Substitutions in a minibinder against an ArsR family transcriptional regulator

Target, an ArsR family transcriptional regulator: MEHKNATHALAALGHATRLSIFRLLVQAGSGGKLAGDIAQSLSLPGATLSFHLKELLAAGLITAEQRGRTICYRAEFEAMSSLVAYLTENCCADEQACERPAGC

Starting binder: SVDALYKAAAEVVEEYKGSSKFSKYAKILEKVFGGKAAEERYKKMGLSANMLHVAFALLMMQEALKNGESVDDAMEFIDKIDEAAKKNQ

A model of the two together, with the target as the first chain:
């Protein structure tokens, strides 16, 4: 993962509302959540939610699927995994000073 | 600030490394982000304090998923770091 893409994604999640949306979708797993359910869970106005979802979509952190009159949003787990791998890739740059975590 | 976040993270790691609920999060946070060498490394990557906070959150959420646990538990651990950072300001 390129540094530029990683910092863009980290910046997109650097908003309390967007991080809350993302954690909700990560917990939902591959089934995702409908926009109305996200709005209700976070007590957000629809227009506010739509703005933040667009930001997360643009960063590649979530996907959207049209389901009739509603949209189902999902966390992009490949993107999340790539971000974590990017962040942990240098954790053992000095192997004498760093013990790698499980899965790193 | 990055310094305040690292100090808070170190305090929370020490407080909860013996906790049945949070010890796994404390251990992996310390392994990945702990120590002076790690702090220097992430500063050189150009991460802001806000980005580093997100990095902690992502690592904790991935750890929760790996263990089949709720991401809410991971985010409770992050909230403890935020609380500690406020006390240090």
């Amino acid at each position: 993962m390129e540094h530029k893409n990683a910092t863009h994604a980290l910046a997109a999640l650097g908003h309390a509302t967007r991080l809350s949306i993302f954690r909700l979708l990560v917990q939902a797993g591959s089934g995702g959540k409908l926009a109305g359910d996200i709005a209700q869970s976070l007590s957000l106005p629809g227009a506010t939610l739509s703005f933040h979802l667009k930001e997360l979509l643009a960063a590649g952190l979530i996907t959207a699927e049209q389901r009739g009159r509603t949209i189902c949003y999902r966390a992009e787990f490949e993107a999340m995994s790539s971000l974590v791998a990017y962040l942990t890739e240098n954790c053992c740059a000095d192997e004498q000073a760093c013990e790698r975590p499980a899965g790193c | 600030s990055v310094d305040a976040l690292y100090k808070a993270a170190a305090e929370v790691v020490e407080e909860y490394k013996g906790s049945s609920k949070f010890s796994k999060y404390a251990k992996i946070l310390e392994k990945v982000f702990g120590g002076k060498a790690a702090e220097e490394r992430y500063k050189k990557m150009g991460l802001s304090a806000n980005m580093l906070h997100v990095a902690f959150a992502l690592l904790m959420m991935q750890e929760a998923l790996k263990n089949g646990e709720s991401v809410d538990d991971a985010m409770e651990f992050i909230d403890k770091i935020d609380e500690a950072a406020k006390k240090n300001q």

All structures and outcomes below were predicted by computation, and none was tested experimentally.

The first candidate carried the binder substitutions Arg41Trp, Ala55Tyr, Met61Lys and Gln62Tyr. Arg41 had touched target Asn90 and Cys91, Ala55 target Leu87, Met61 target Phe22 and Arg23, and Gln62 target Val84. Here the substitutions sharply lowered predicted binding. No reliable complex emerged, perhaps because three new aromatic side chains crowded the interface.

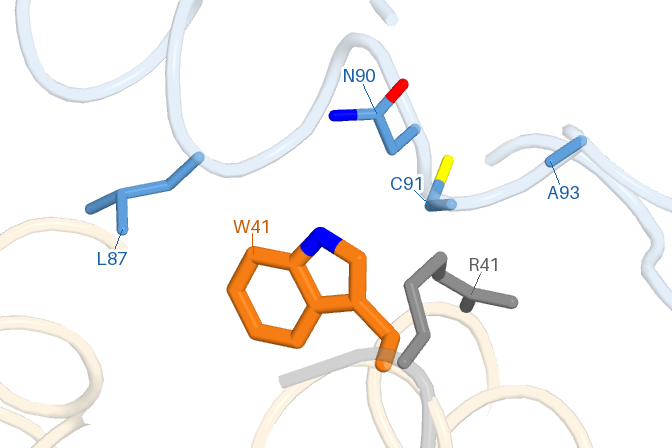
Arg41Trp, overlaid on the earlier pose near target Asn90 and Cys91, with the old side chain gray, the new orange and target residues blue. Dashes in these pictures mark polar contacts in a single prediction; the text goes by what most predictions agree on, which may be fewer bonds.

The second candidate combined Lys31Asn, Gly35Ile and Gln62Leu. Lys31 had grazed target Cys98 and Glu99, loop residue Gly35 had no stable contact, and Gln62 lay against target Val84. In the model, these changes strongly disfavored binding. The binder could not be placed with confidence, leaving the cause unclear.

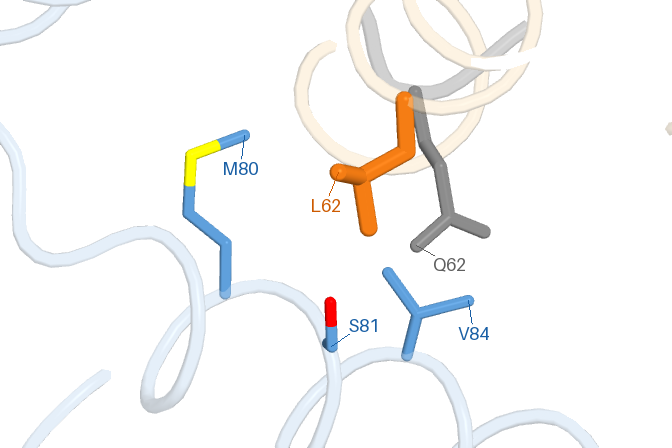
Gln62Leu beside target Met80, Ser81 and Val84.

Next came Ile28His, Val32Phe, Val54Trp and Ser70Gln. Ile28 had no lasting contact, Val32 met target Thr88, Val54 met target Leu10 and Leu13, and Ser70 hydrogen-bonded to target Gln27. There was reason to expect much weaker binding. Trp54 reached target Leu13, Gly14 and Leu19 but left Leu10, and Gln70 lost the hydrogen bond. The indole may have been too large for valine's site.

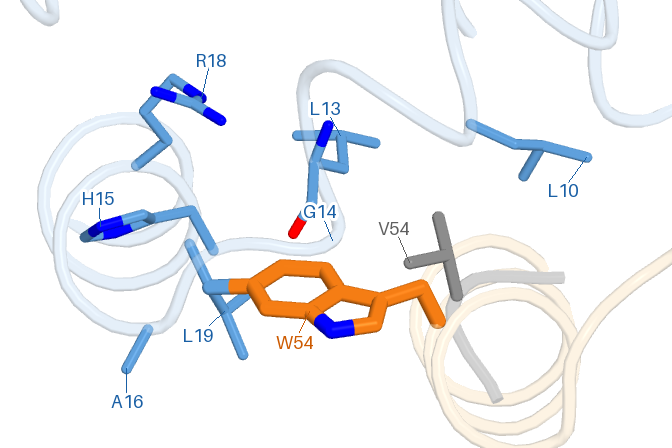
Val54Trp among target Leu10, Leu13, Gly14 and Leu19.

Met45Tyr, Leu58Glu and Leu65Met followed. Met45 had rested on target Tyr86, Leu58 on target Leu13, Phe22 and Leu83, and Leu65 on target Val26 and Phe77. Predicted binding deteriorated greatly, with no dependable pose. Burying the charge of Glu58 among hydrophobic side chains was a plausible cause.

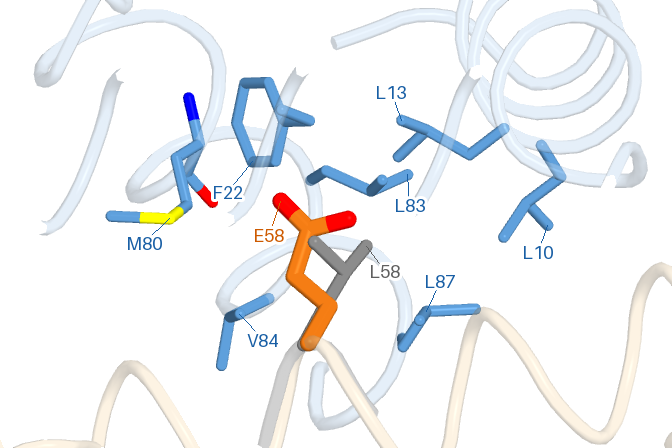
Leu58Glu among target Leu13, Phe22 and Leu83.

The fifth candidate carried Lys31Thr, Val32Met, Ala57Arg and Val71Glu. Lys31 had skimmed the target's tail, Val32 touched target Thr88, and Ala57 had no steady partner. Val71 lay against target Gln27 and bonded to it through its own backbone. Computed binding resembled that of the incumbent, still the starting design, which was retained. Glu71 formed a salt bridge with target Arg23 and a hydrogen bond with target Gln27, gains possibly offset by the cost of desolvating the charges.

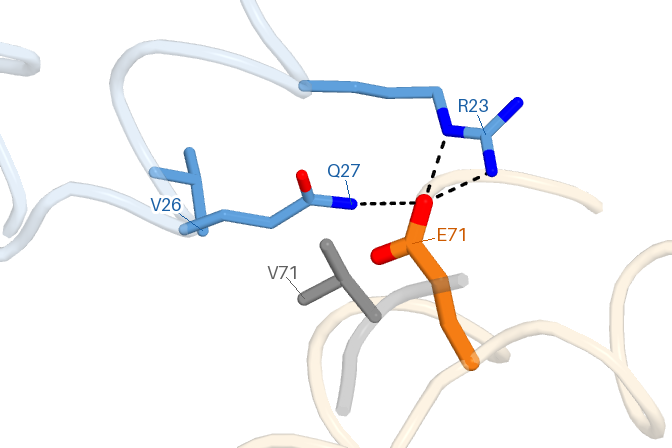
Val71Glu beside target Arg23, Val26 and Gln27.

The sixth candidate added Ser1Gly, outside the interface, to Lys31Asn, Gly35Ile and Gln62Leu. Of the replaced residues, only Gln62 had a firm contact, with target Val84. The predicted verdict was a severely impaired binder. This time a pose emerged, with Leu62 against target Phe77 and Val84, while binder Met51 lost target Ala11. These contacts did not explain so large a decline.

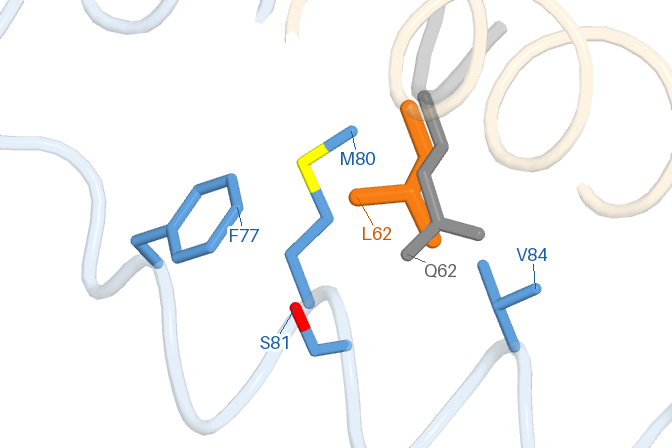
Gln62Leu beside target Phe77 and Val84.

Lys31Asp, His53Val, Gln62Arg and Met75Gln were then combined. Lys31 and His53 had brushed the target's tail and Leu19, respectively, while Gln62 met target Val84 and Met75 target Arg23. Here the substitutions lowered predicted binding. Arg62 and Gln75 kept those partners, and Arg62 bonded to the backbone of target Gly103, but both light contacts vanished. Glutamine may have covered the aliphatic stem of target Arg23 less well than methionine.

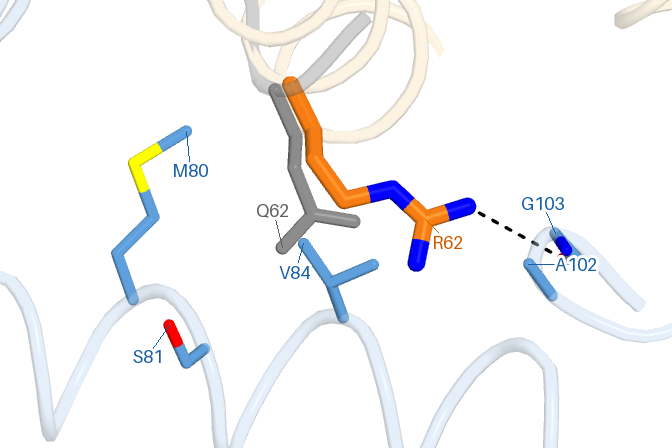
Gln62Arg near target Val84 and Gly103.

The eighth candidate carried Val32Glu, Met51Asp, His53Arg and Ala85Ile. Val32 had touched target Thr88, and Met51 target Thr7, Leu10 and Ala11. His53 grazed target Leu19, and Ala85 had no stable contact. Together the substitutions favored modelled binding, and this candidate became the incumbent. Glu32 and Arg53 kept the earlier contacts, whereas Asp51 retained only target Leu10. Binder Phe33 gained target Leu87 and Thr88, Leu58 gained target Met80, and Ala55 loosened from target Leu87. The benefit may have come from this repacking, although no single substitution could be credited.

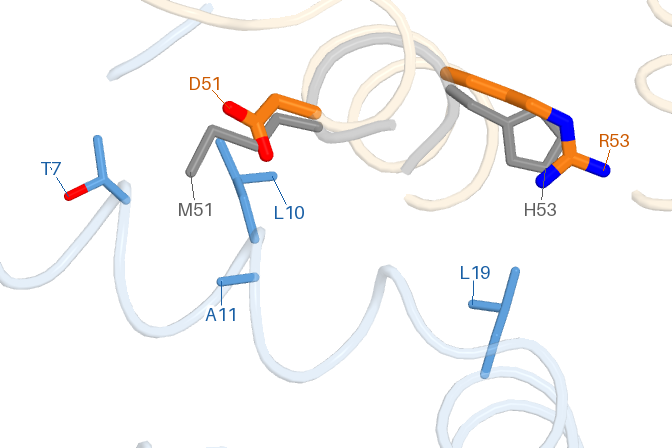
Met51Asp and His53Arg with target Thr7, Leu10, Ala11 and Leu19.

Leu47Met, Leu59Met, Met61Glu and Val71Asp were made on this background. Both leucines had touched the target only lightly, whereas Met61 covered target Phe22, Arg23 and Val26, and Val71 met target Arg23 and Gln27. Much weaker binding was to be expected, and no credible complex was obtained. Two carboxylates probably suited this partly hydrophobic patch poorly, despite the nearby arginine.

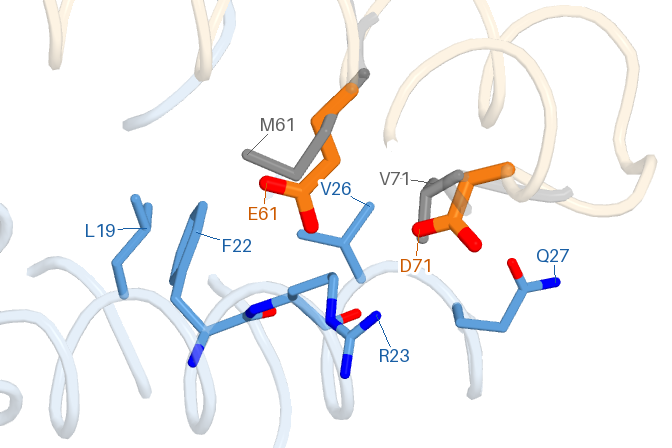
Met61Glu and Val71Asp, overlaid on the earlier pose near target Phe22, Arg23, Val26 and Gln27.

Ala9Ser, Ser19Glu and Asp79Glu altered the binder's first helix, a loop and its fifth helix, at positions without steady target contacts. Predicted binding improved, and all three were carried forward. The new residues also stayed off the target, and binder Val71 lost its packing against target Arg23, so the contacts did not account for the gain.

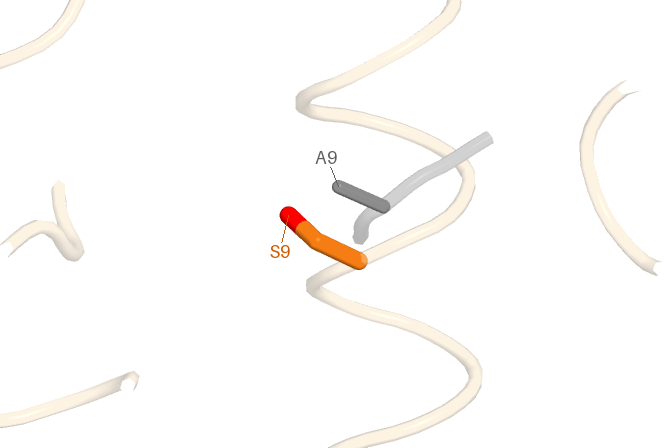
Ala9Ser, with no target residue close enough to be drawn.

The eleventh candidate combined Gly35Ile, Ala37Gly, Ala55Leu and Ile78Ala. Ala55, in the fourth helix, had just reached target Leu10 and Leu87, and the others had no lasting contact. Computed binding surpassed that of the incumbent, which this candidate replaced. Leu55 settled against target Leu87 and Ile35 against target Thr88, taking over from binder Glu32 and Phe33. Binder Arg41 and Arg53 gained hydrogen bonds to the target backbone at Glu89 and Gly14, respectively, and Leu47 engaged target Leu10. The larger aliphatic side chains plausibly filled spare room, though their effects were not isolated.

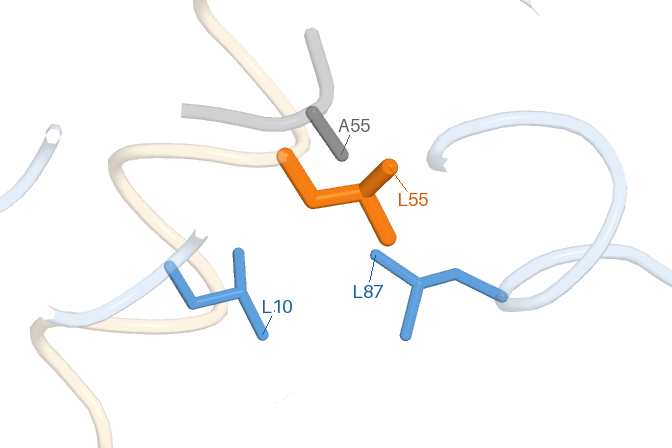
Ala55Leu beside target Leu10 and Leu87.

Leu58Met, Leu59Tyr and Asp72Val came next. Leu58 had contacted target Leu13, Phe22, Met80, Leu83 and Val84, and Leu59 grazed target Val84. Asp72 formed a salt bridge with target Arg23 and a hydrogen bond with target Gln27. The computed verdict was a greatly impaired binder. Tyr59 lay against target Val84 and Thr88, but Met58 lost target Leu13 and Phe22, and Val72 could make neither polar interaction. Those losses probably outweighed the added packing.

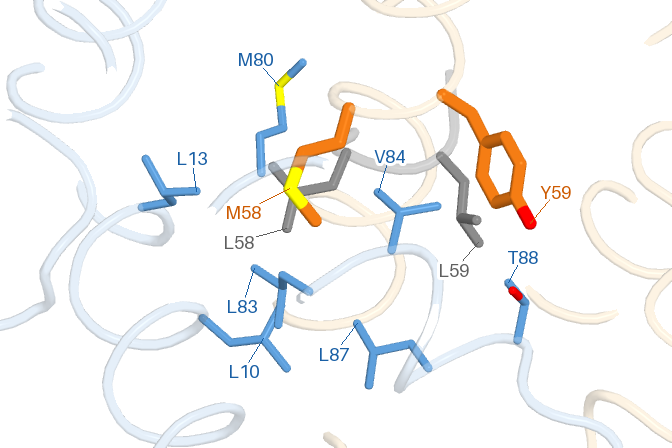
Leu58Met and Leu59Tyr among target Leu13, Met80, Leu83, Val84 and Thr88.

The thirteenth candidate carried Lys36Glu, Arg41Ser, Val54Ala and Asp72Glu. Lys36 had brushed target Asp94, Arg41 bonded to target Glu89, Val54 touched target Leu10 and Leu13, and Asp72 paired with target Arg23 and Gln27. Here predicted binding fell steeply. Ser41 lost the hydrogen bond, Ala54 lost target Leu10, and Glu72 lost the salt bridge despite keeping its charge. Side-chain length therefore appeared to matter at these sites.

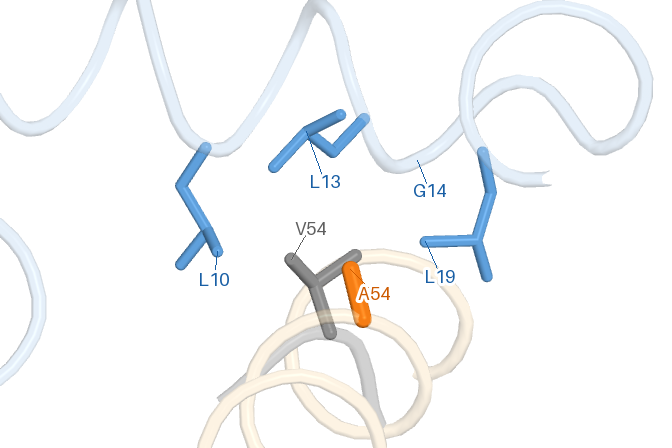
Val54Ala beside target Leu10 and Leu13.

Ile35Tyr, Arg41Lys, Tyr42Glu and Met61Glu followed. Ile35 had rested on target Thr88, Arg41 and Tyr42 bonded to the target backbone at Glu89 and Leu87, and Met61 covered target Phe22, Arg23 and Val26. The set strongly disfavored modelled binding. The binder shifted and both hydrogen bonds disappeared. Glu61 formed a salt bridge with target Arg23 while binder Asp72 lost its own, suggesting that hydrophobic packing had been given up for little electrostatic return.

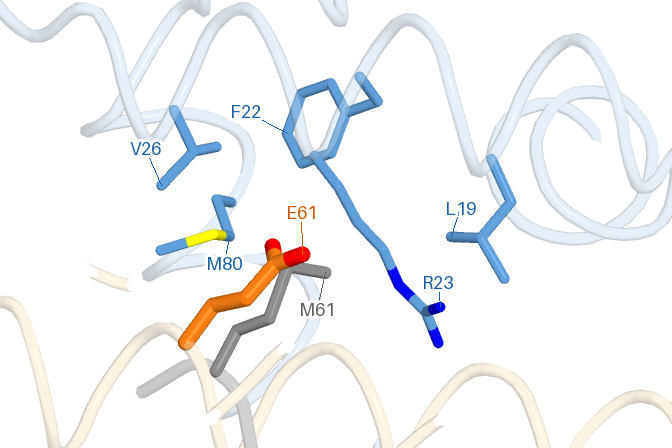
Met61Glu beside target Phe22, Arg23 and Val26.

The fifteenth candidate combined Ile35Val, Leu47Val and Leu59Pro. Loop residues Ile35 and Leu47 had met target Thr88 and Leu10, respectively, and Leu59 lightly touched target Val84. There was reason to expect far weaker binding. No trustworthy pose was found, possibly because proline disrupted the binder's fourth helix, which bore much of the interface.

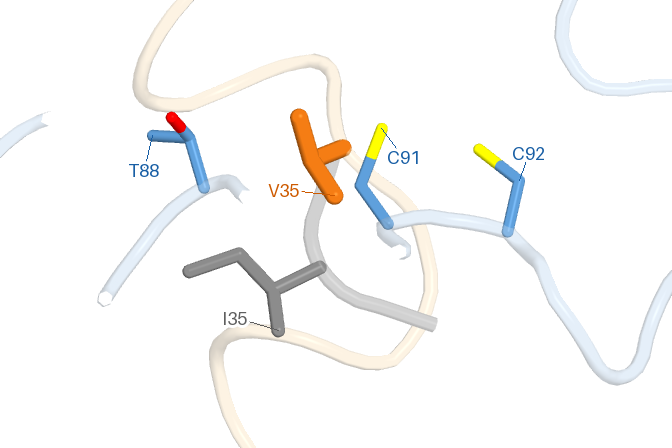
Ile35Val near target Thr88, Cys91 and Cys92.

Glu32Tyr, Arg41Val and Met61Ser were then introduced. Glu32 no longer had a steady partner, Arg41 bonded to target Glu89, and Met61 lay across target Phe22, Arg23 and Val26. Predicted binding deteriorated greatly. Val41 touched target Cys91 but lacked the hydrogen bond, Ser61 made no stable contact, and binder Leu65 lost target Val26. A new salt bridge from binder Glu79 to target Arg23 apparently could not compensate.

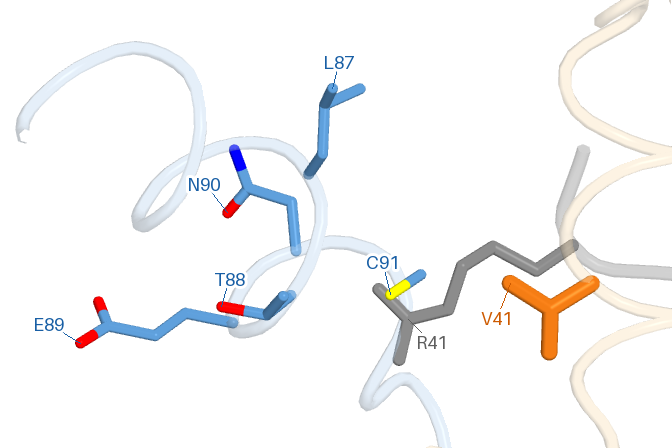
Arg41Val near target Glu89 and Cys91.

The best design was the eleventh candidate, which also inherited the substitutions of the eighth and tenth and was predicted to bind far better than the starting design.

Final binder: SVDALYKASAEVVEEYKGESKFSKYAKILEKEFGIKGAEERYKKMGLSANDLRVLFALLMMQEALKNGESVDDAMEFAEKIDEAIKKNQ

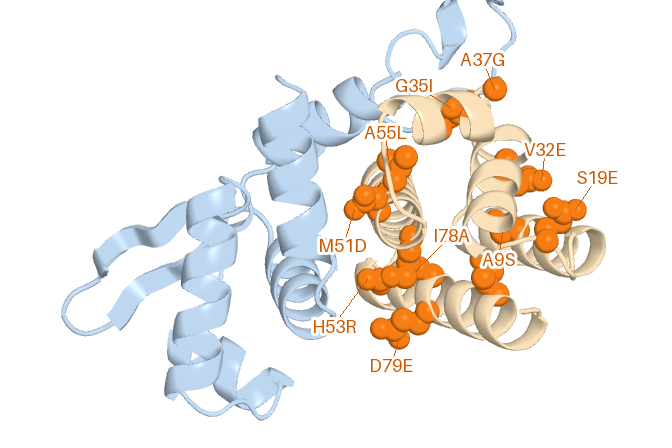
The final complex, with the target pale blue, the binder pale orange and side chains that differ from the start as orange spheres.

Overall, the predictions favored a hydrophobic face on the binder's fourth helix: Val54 against target Leu10 and Leu13, Leu55 against target Leu87, Leu58 in the patch around target Phe22 and Leu83, and Met61 and Leu65 around target Val26. Ile35, Met45, Leu47, Val71 and Met75 of the binder extended this packing. At the edges, the favored design hydrogen-bonded to the target backbone through Arg41, Tyr42, Asn50 and Arg53, and paired a short acidic residue, Asp72, with target Arg23 and Gln27.

Because substitutions always came in groups, preferences at single positions remained inferences. The predictions disfavored candidates with charged or small polar residues at binder position 61, glutamate or methionine at 58, a much larger or smaller residue at 54, or any tested replacement of Arg41, Leu59 or Gln62. They favored keeping well-fitted hydrophobic side chains over exchanging them for new salt bridges to target Arg23.